# Nanobody variants against a Nocardia phage tail assembly protein

The target is a phage tail assembly protein from Nocardia, possibly a single domain of it: MTSPAAGKFAQPAPVKDDFTYTVDGTDIVLPSLSYLKPGLVRRIRRLGDVDAMYTLLELSLTVDALAALDEMEPDAYHEFLEAWRAHSGLSLGES

The starting nanobody, numbered sequentially along its chain: EVQLVESGGGVVQPGGSLRLSCAASGFPLDEDANYWYRQAAGIERELIASITITGRTSYVDSVKGRFTISRDNSENTMYLQMNSLRAEDTGLYYCAAKWFGSRGLQLYWGQGTLVTVSS

A model of the two together, with the target as the first chain:
């Protein structure tokens, strides 16, 4: 059996463009996680995954976007995070 | 050490223009969110403009269309272009950065530069 997960067909390249998501009419624009500046990556790798995520949100979002994010329902918030990971190519290890 | 130094303040007539600079040392501005605040006498310091690590900008309504925040990453310097200045724009202008360092995410401030709009 050939591996269907081989890099030719099962692992699309990370999207380079910013990730855009809309919450109650407010646009949230975040960088692709695979295209962060190397210096920033080195600093956030010292953090646990949750702390690194919130740090990136704080650095990437305008005040209005952060406020909109803070008011999200938990299920919608988790969907948003998964969409961002998928856009960045980080959900490629699915079971 | 982390340092922000504002410059470019001065006295200007109503309707005039002024460009403020904020030179950063000890950290790269483009790896942090950056801000301009202002403080008029007797009033709390207010956020007026921001720029994120992706270059997205935001402004309070009172300055929209008149003020422009920008960043020159090669000079590690942030700017505030202020056009169509009004008397109510008079105040101390501060740059700030939301710097991530060994103590976590912190807000760092410059010393302030005075802008006076008067005839």
């Amino acid at each position: 059996m050939t591996s269907p997960a081989a890099g030719k067909f099962a692992q699309p390249a990370p999207v380079k463009d910013d990730f855009t998501y809309t919450v109650d009419g407010t646009d949230i624009v975040l960088p692709s996680l695979s295209y962060l500046k190397p210096g920033l990556v080195r600093r956030i790798r010292r953090l646990g995954d949750v702390d690194a995520m919130y740090t990136l949100l704080e650095l990437s979002l305008t005040v209005d976007a952060l406020a909109a994010l803070d008011e999200m329902e938990p299920d919608a918030y988790h969907e948003f995070l998964e969409a961002w990971r998928a856009h960045s190519g980080l959900s490629l290890g699915e079971s | 050490e982390v340092q922000l130094v504002e410059s470019g303040g001065g006295v200007v007539q109503p309707g005039g223009s002024l460009r403020l600079s904020c030179a950063a040392s000890g950290f790269p501005l483009d790896e942090d969110a950056n801000y301009w605040y202002r403080q008029a006498a007797g009033i709390e310091r207010e956020l007026i403009a921001s720029i994120t690590i992706t270059g997205r900008t935001s402004y309070v309504d009172s300055v929209k269309g008149r003020f422009t925040i920008s960043r020159d990453n090669s000079e590690n310097t942030m700017y505030l272009q202020m056009n169509s200045l009004r008397a109510e724009d008079t105040g101390l202008y501060y740059c700030a950065a939301k710097w991530f360092g060994s103590r976590g995410l912190q807000l760092y401030w410059g010393q302030g530069t005075l802008v006076t709009v008067s005839s």

All structures here are computed, and every effect on binding is judged from a model's assessment of the interface, not from measurement.

1. The first variant changes the binder's E to R at position 31 and L to I at position 105, and it ranks far lower than the start, which remains the running best. E31, in CDR1, forms a salt bridge with target R43, while L105, in CDR3, rests against target E58 and L59. The variant cannot be placed reliably. Repulsion between the arginines is plausible, but the two substitutions cannot be judged separately.

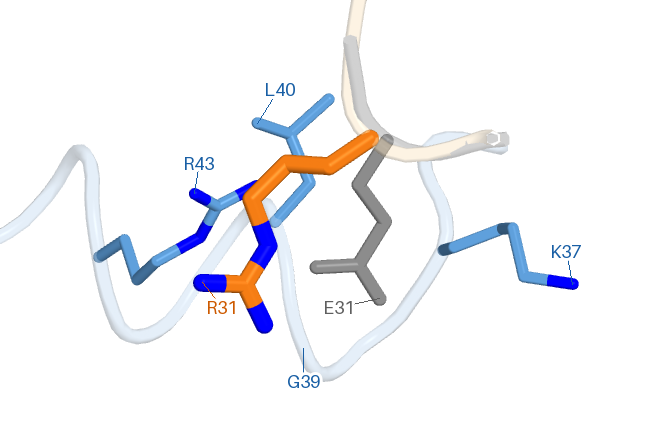
E to R at position 31, laid onto the earlier pose, with the old side chain gray, the new one orange, and target K37, G39, L40 and R43 blue. These views use one predicted model apiece and draw its polar contacts as dashes; the text goes by what most predictions agree on, which may be fewer bonds.

2. Pairing A to I at position 33 with I to F at position 53 is predicted to diminish binding sharply. Both original residues touch target L59, and I53, in CDR2, also makes a backbone-to-backbone hydrogen bond with it. No dependable pose emerges; either larger side chain may crowd this close approach.

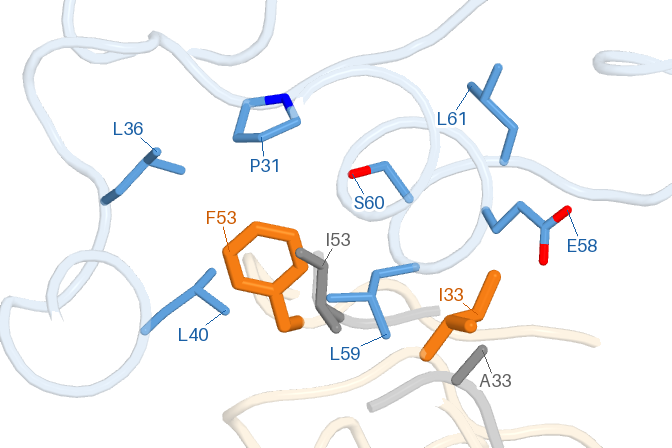
A to I at position 33 and I to F at position 53, with target residues including L40, L59 and S60.

3. With T to S at position 52, the modelled interface deteriorates. This CDR2 threonine lies against target S60, L61 and T62, where a helix gives way to a loop. Serine keeps the hydroxyl but lacks the methyl group, suggesting lost nonpolar contact, although the variant's placement is uncertain.

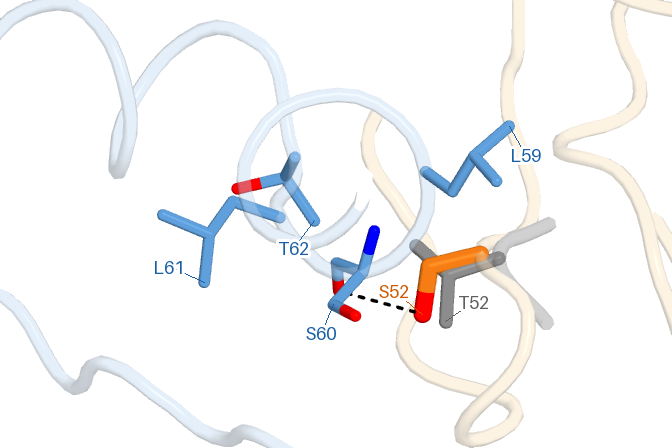
T to S at position 52, with target L59, S60, L61 and T62.

4. Changing F to M at position 100 leaves the ranking about level, so F100 stays. Both side chains reach from CDR3 to target R43, L47 and T55, though the variant lacks a backbone hydrogen bond to R43. A flexible hydrophobic chain apparently serves as well as the ring.

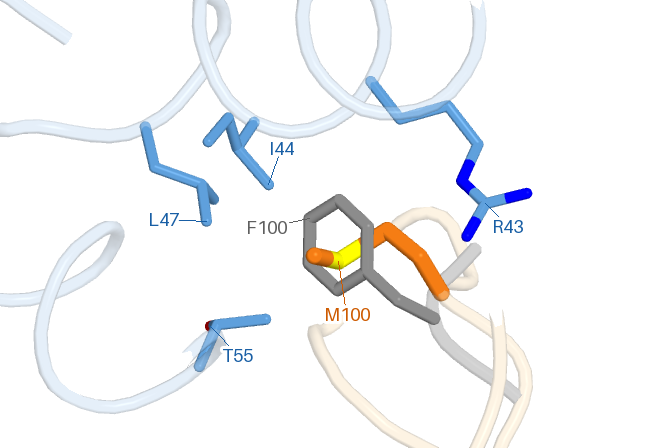
F to M at position 100, with target R43, I44, L47 and T55.

5. The substitution D to M at position 32 has little predicted effect and is not kept. In CDR1, aspartate only grazes target R43 and L59, and methionine only grazes L59. Binder D30 loses its packing against target K37, and binder E31 against target G39 and L40, without evident cost.

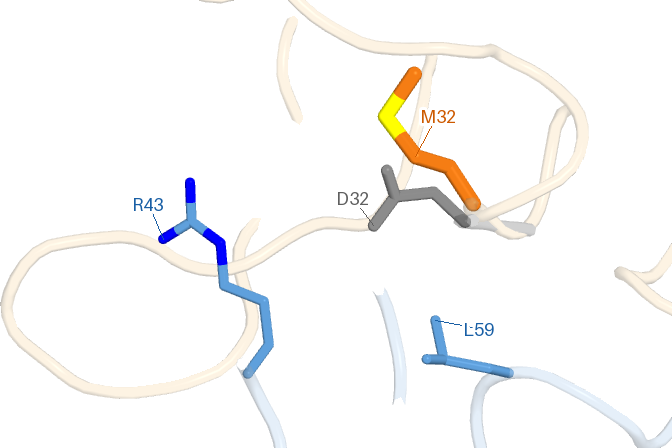
D to M at position 32, with target R43 and L59.

6. A variant with T to N at position 52 ranks lower than the running best. Threonine's fit against target S60, L61 and T62 gives way to an uncertain pose. The more polar amide may be poorly suited to covering this patch.

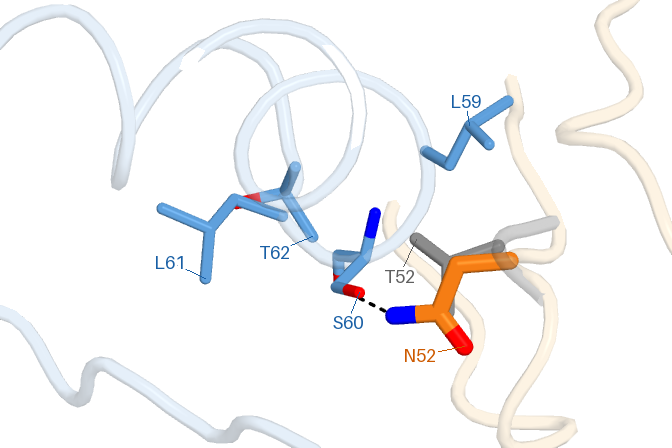
T to N at position 52, with target L59, S60, L61 and T62.

7. Predicted binding is essentially unchanged by W to E at position 99, and tryptophan stays. The CDR3 ring leans on target R43, whereas glutamate forms a salt bridge with it. Charge pairing seems to compensate for the lost packing.

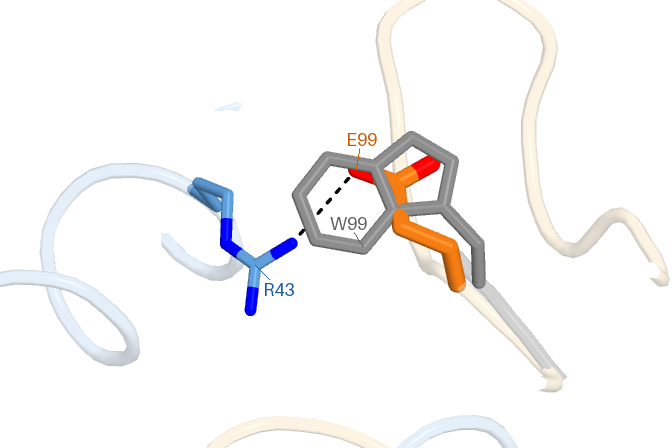
W to E at position 99, with target R43.

8. Changing S to Y at position 58 is predicted to boost binding, and this variant becomes the running best. The CDR2 serine touches only target T62, while tyrosine extends along the loop to V63 and D64. The ring's broader surface probably outweighs the packing lost between binder D30 and target K37, and between binder L105 and target L59.

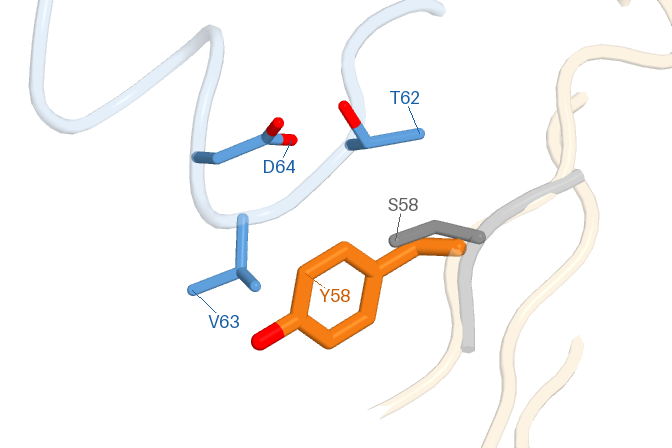
S to Y at position 58, with target T62, V63 and D64.

9. On the design carrying Y58, T to G at position 54 ranks lower. This CDR2 threonine sits against target L30 and P31, at the end of a strand. Glycine keeps no consistent contact, and its extra backbone freedom may also loosen the binder's loop.

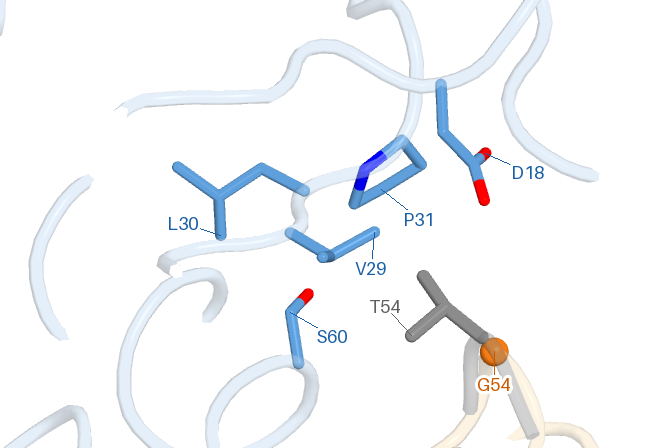
T to G at position 54, with target D18, V29, L30, P31 and S60.

10. With K to D at position 98, the modelled interface deteriorates severely. The CDR3 lysine forms a salt bridge with target E58, and the variant has no trustworthy pose. A likely cause is that aspartate brings a negative charge toward another negative charge.

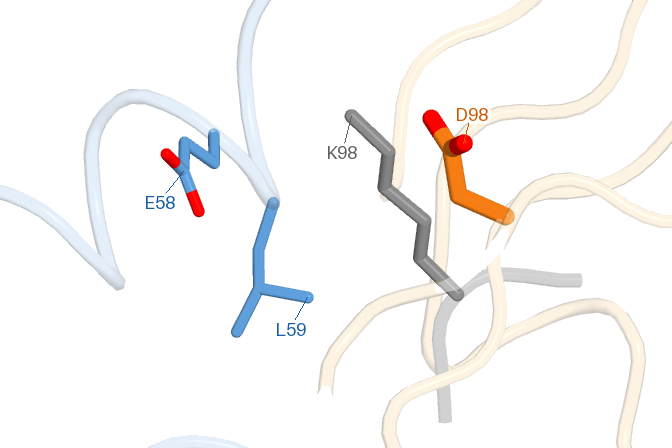
K to D at position 98, with target E58 and L59.

11. The substitution T to N at position 52, now alongside Y58, ranks far lower than the running best. Both residues hydrogen-bond to the backbone of target S60 and touch that residue, but asparagine loses threonine's contact with target L61 and T62. The hydrogen bond alone therefore seems insufficient without the packing.

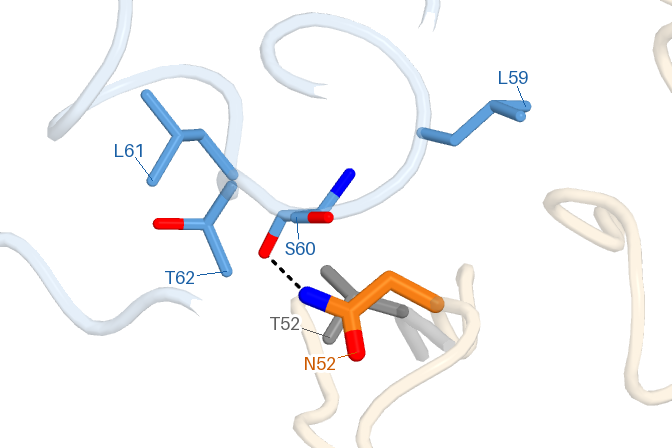
T to N at position 52, with target L59, S60, L61 and T62.

12. Changing Y to F at position 58 makes no appreciable difference to the ranking, so tyrosine is retained. Phenylalanine covers the same target residues, T62, V63 and D64. This points to the ring as the useful feature, with the hydroxyl contributing little.

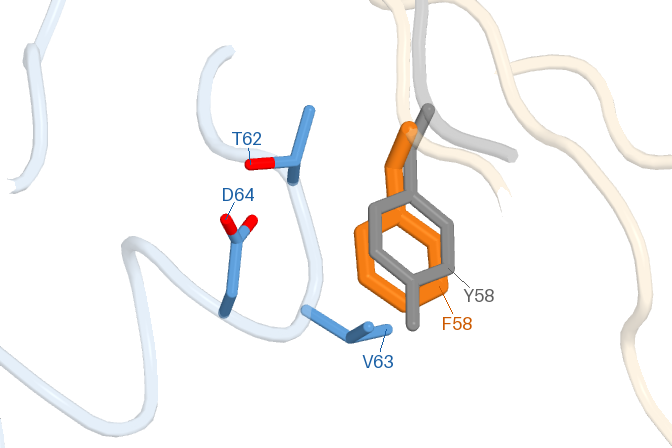
Y to F at position 58, with target T62, V63 and D64.

13. Together, T to I at position 52 and R to V at position 56 are predicted to diminish binding greatly. In CDR2, T52 hydrogen-bonds to target S60 and contacts S60 through T62, while R56 lies against target V29 on a strand. The new pose is too uncertain to explain the drop, and neither substitution can be blamed individually.

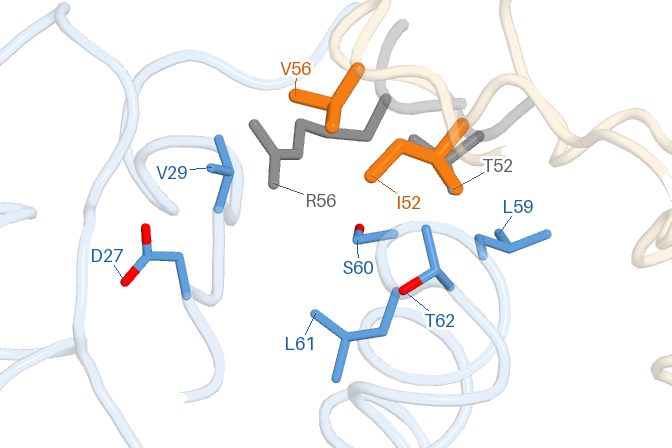
T to I at position 52 and R to V at position 56, with target residues including V29, S60, L61 and T62.

14. A variant with E to D at position 31 ranks alongside the running best and is set aside. Glutamate touches target K37 and holds target R43 through a salt bridge and a backbone hydrogen bond. The shorter aspartate forms salt bridges with both, while binder W99 loses its packing against R43. These shifts may offset each other.

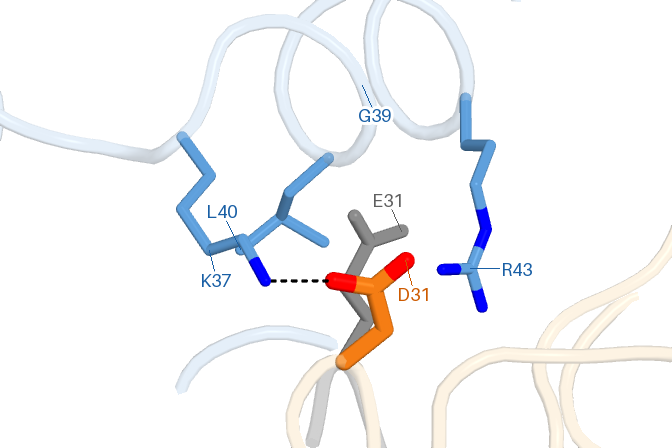
E to D at position 31, with target K37, G39, L40 and R43.

15. With E to S at position 31, predicted binding holds steady, and glutamate stays. Serine preserves the backbone hydrogen bond to target R43 but gives up the salt bridge and the contact with target K37. A negative charge thus appears dispensable here.

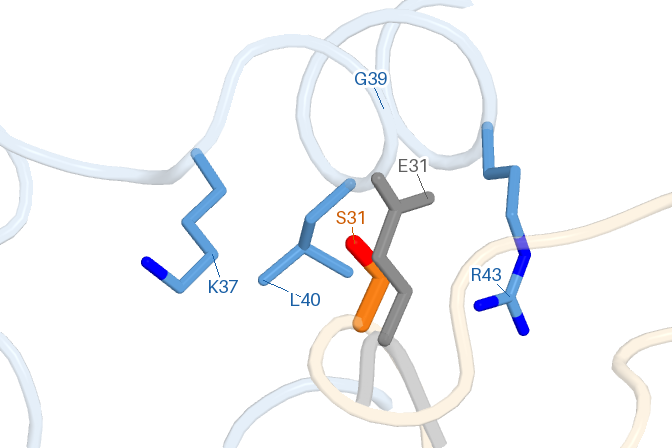
E to S at position 31, with target K37, G39, L40 and R43.

16. The substitution K to N at position 98 ranks about even and is not adopted. Asparagine trades the salt bridge with target E58 for contact with target L59, and binder F100 gains contact with target L40. Set beside variant 10, this suggests that introducing a negative charge costs much more than removing the positive one.

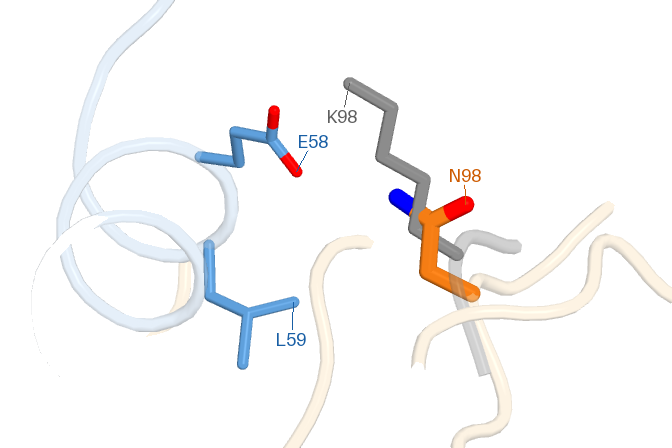
K to N at position 98, with target E58 and L59.

17. Changing F to Q at position 100 is predicted to diminish binding steeply. In the running best, phenylalanine nestles among target R43, I44, L47 and T55; with glutamine, the binder's placement is unreliable. Since the similarly sized methionine is tolerated, the likely problem is a polar amide on a largely hydrophobic patch.

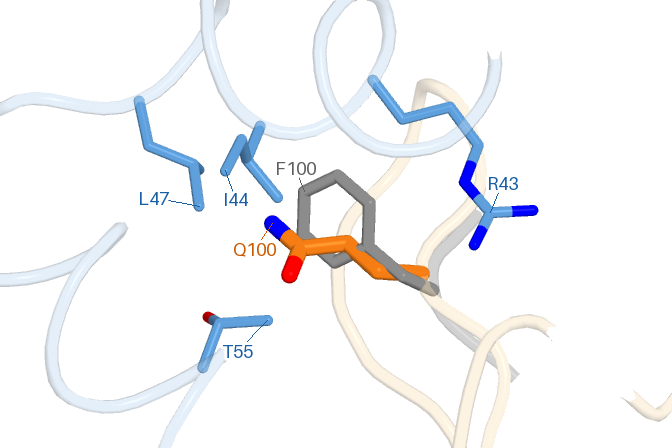
F to Q at position 100, laid onto the earlier pose, with target R43, I44, L47 and T55.

18. With D to S at position 32 and F to I at position 100, the modelled interface improves, and both substitutions enter the running best. D32 by now has a salt bridge with target R43, whereas serine merely brushes target L59. Isoleucine keeps contact with target R43, I44 and T55, but not L47. Binder L105 regains target L59, and binder E31 loses its salt bridge to R43. These contacts do not clearly explain the gain, and neither substitution can take sole credit.

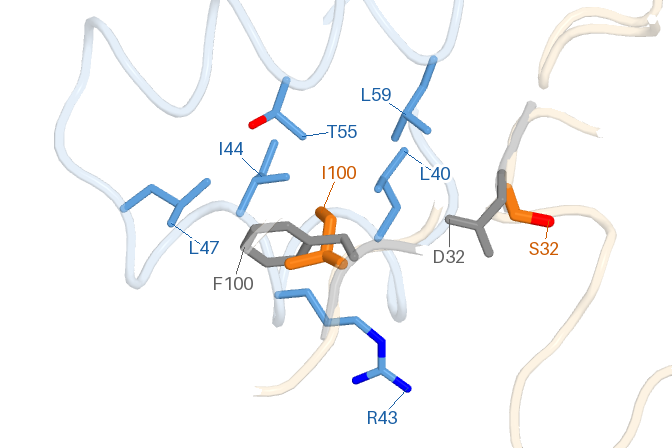
D to S at position 32 and F to I at position 100, with target residues including R43, I44, T55 and L59.

19. A variant with T to F at position 52 ranks higher and becomes the running best. Phenylalanine retains threonine's contacts with target S60, L61 and T62 and adds L59. Binder T54 gains packing against target D18, and binder K98 against target E58 and L59. Meanwhile, binder I53 loses target S60, and binder Y58 loses target V63 and D64. Wider nonpolar coverage of the helix end plausibly outweighs those losses.

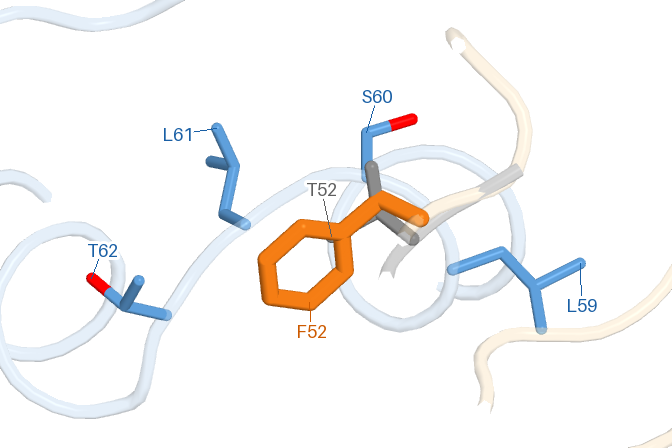
T to F at position 52, with target L59, S60, L61 and T62.

The best design overall carries D to S at position 32, T to F at position 52, S to Y at position 58 and F to I at position 100. It ranks far higher than the start, and its interface is predicted with confidence.

Its sequence is: EVQLVESGGGVVQPGGSLRLSCAASGFPLDESANYWYRQAAGIERELIASIFITGRTYYVDSVKGRFTISRDNSENTMYLQMNSLRAEDTGLYYCAAKWIGSRGLQLYWGQGTLVTVSS

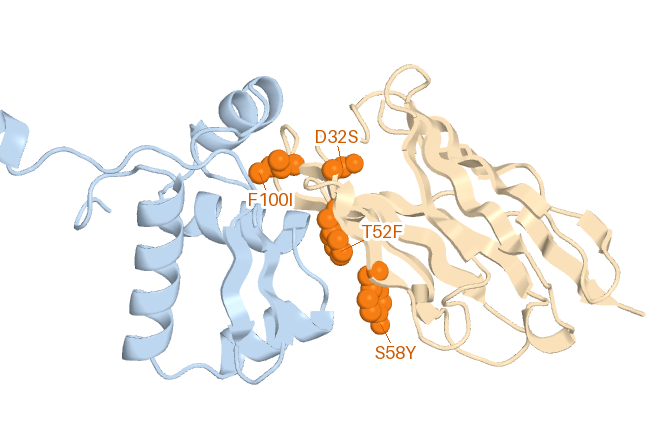
The whole final complex, with the target pale blue, the binder pale orange, and side chains that differ from the start as orange spheres.

The predictions favor a binder that covers the target's helix end and adjoining loop, from L59 to T62. Aromatic side chains suit this region: phenylalanine at binder position 52, and tyrosine or phenylalanine at 58. Beside them, binder A33 and I53 meet target L59, with I53 supplying a backbone hydrogen bond, while binder T54 and R56 reach target V29 through P31. In CDR3, position 100 favors a hydrophobic side chain, aromatic or aliphatic, near target L47 and T55, and binder L105 adds packing along the helix.

Charged contacts appear more negotiable. Binder D30 pairs with target K37, though it is never varied. Position 31 accepts glutamate, aspartate or serine, position 99 accepts tryptophan or glutamate beside target R43, and position 98 accepts lysine or asparagine near target E58.

The predictions disfavor serine or asparagine at binder position 52, glycine at 54, aspartate at 98 and glutamine at 100. They also disfavor the binder combinations R31 with I105, I33 with F53, and I52 with V56, although the individual effects are unresolved. Overall, the modelled interface rewards well-fitted nonpolar packing and tolerates the loss of individual salt bridges.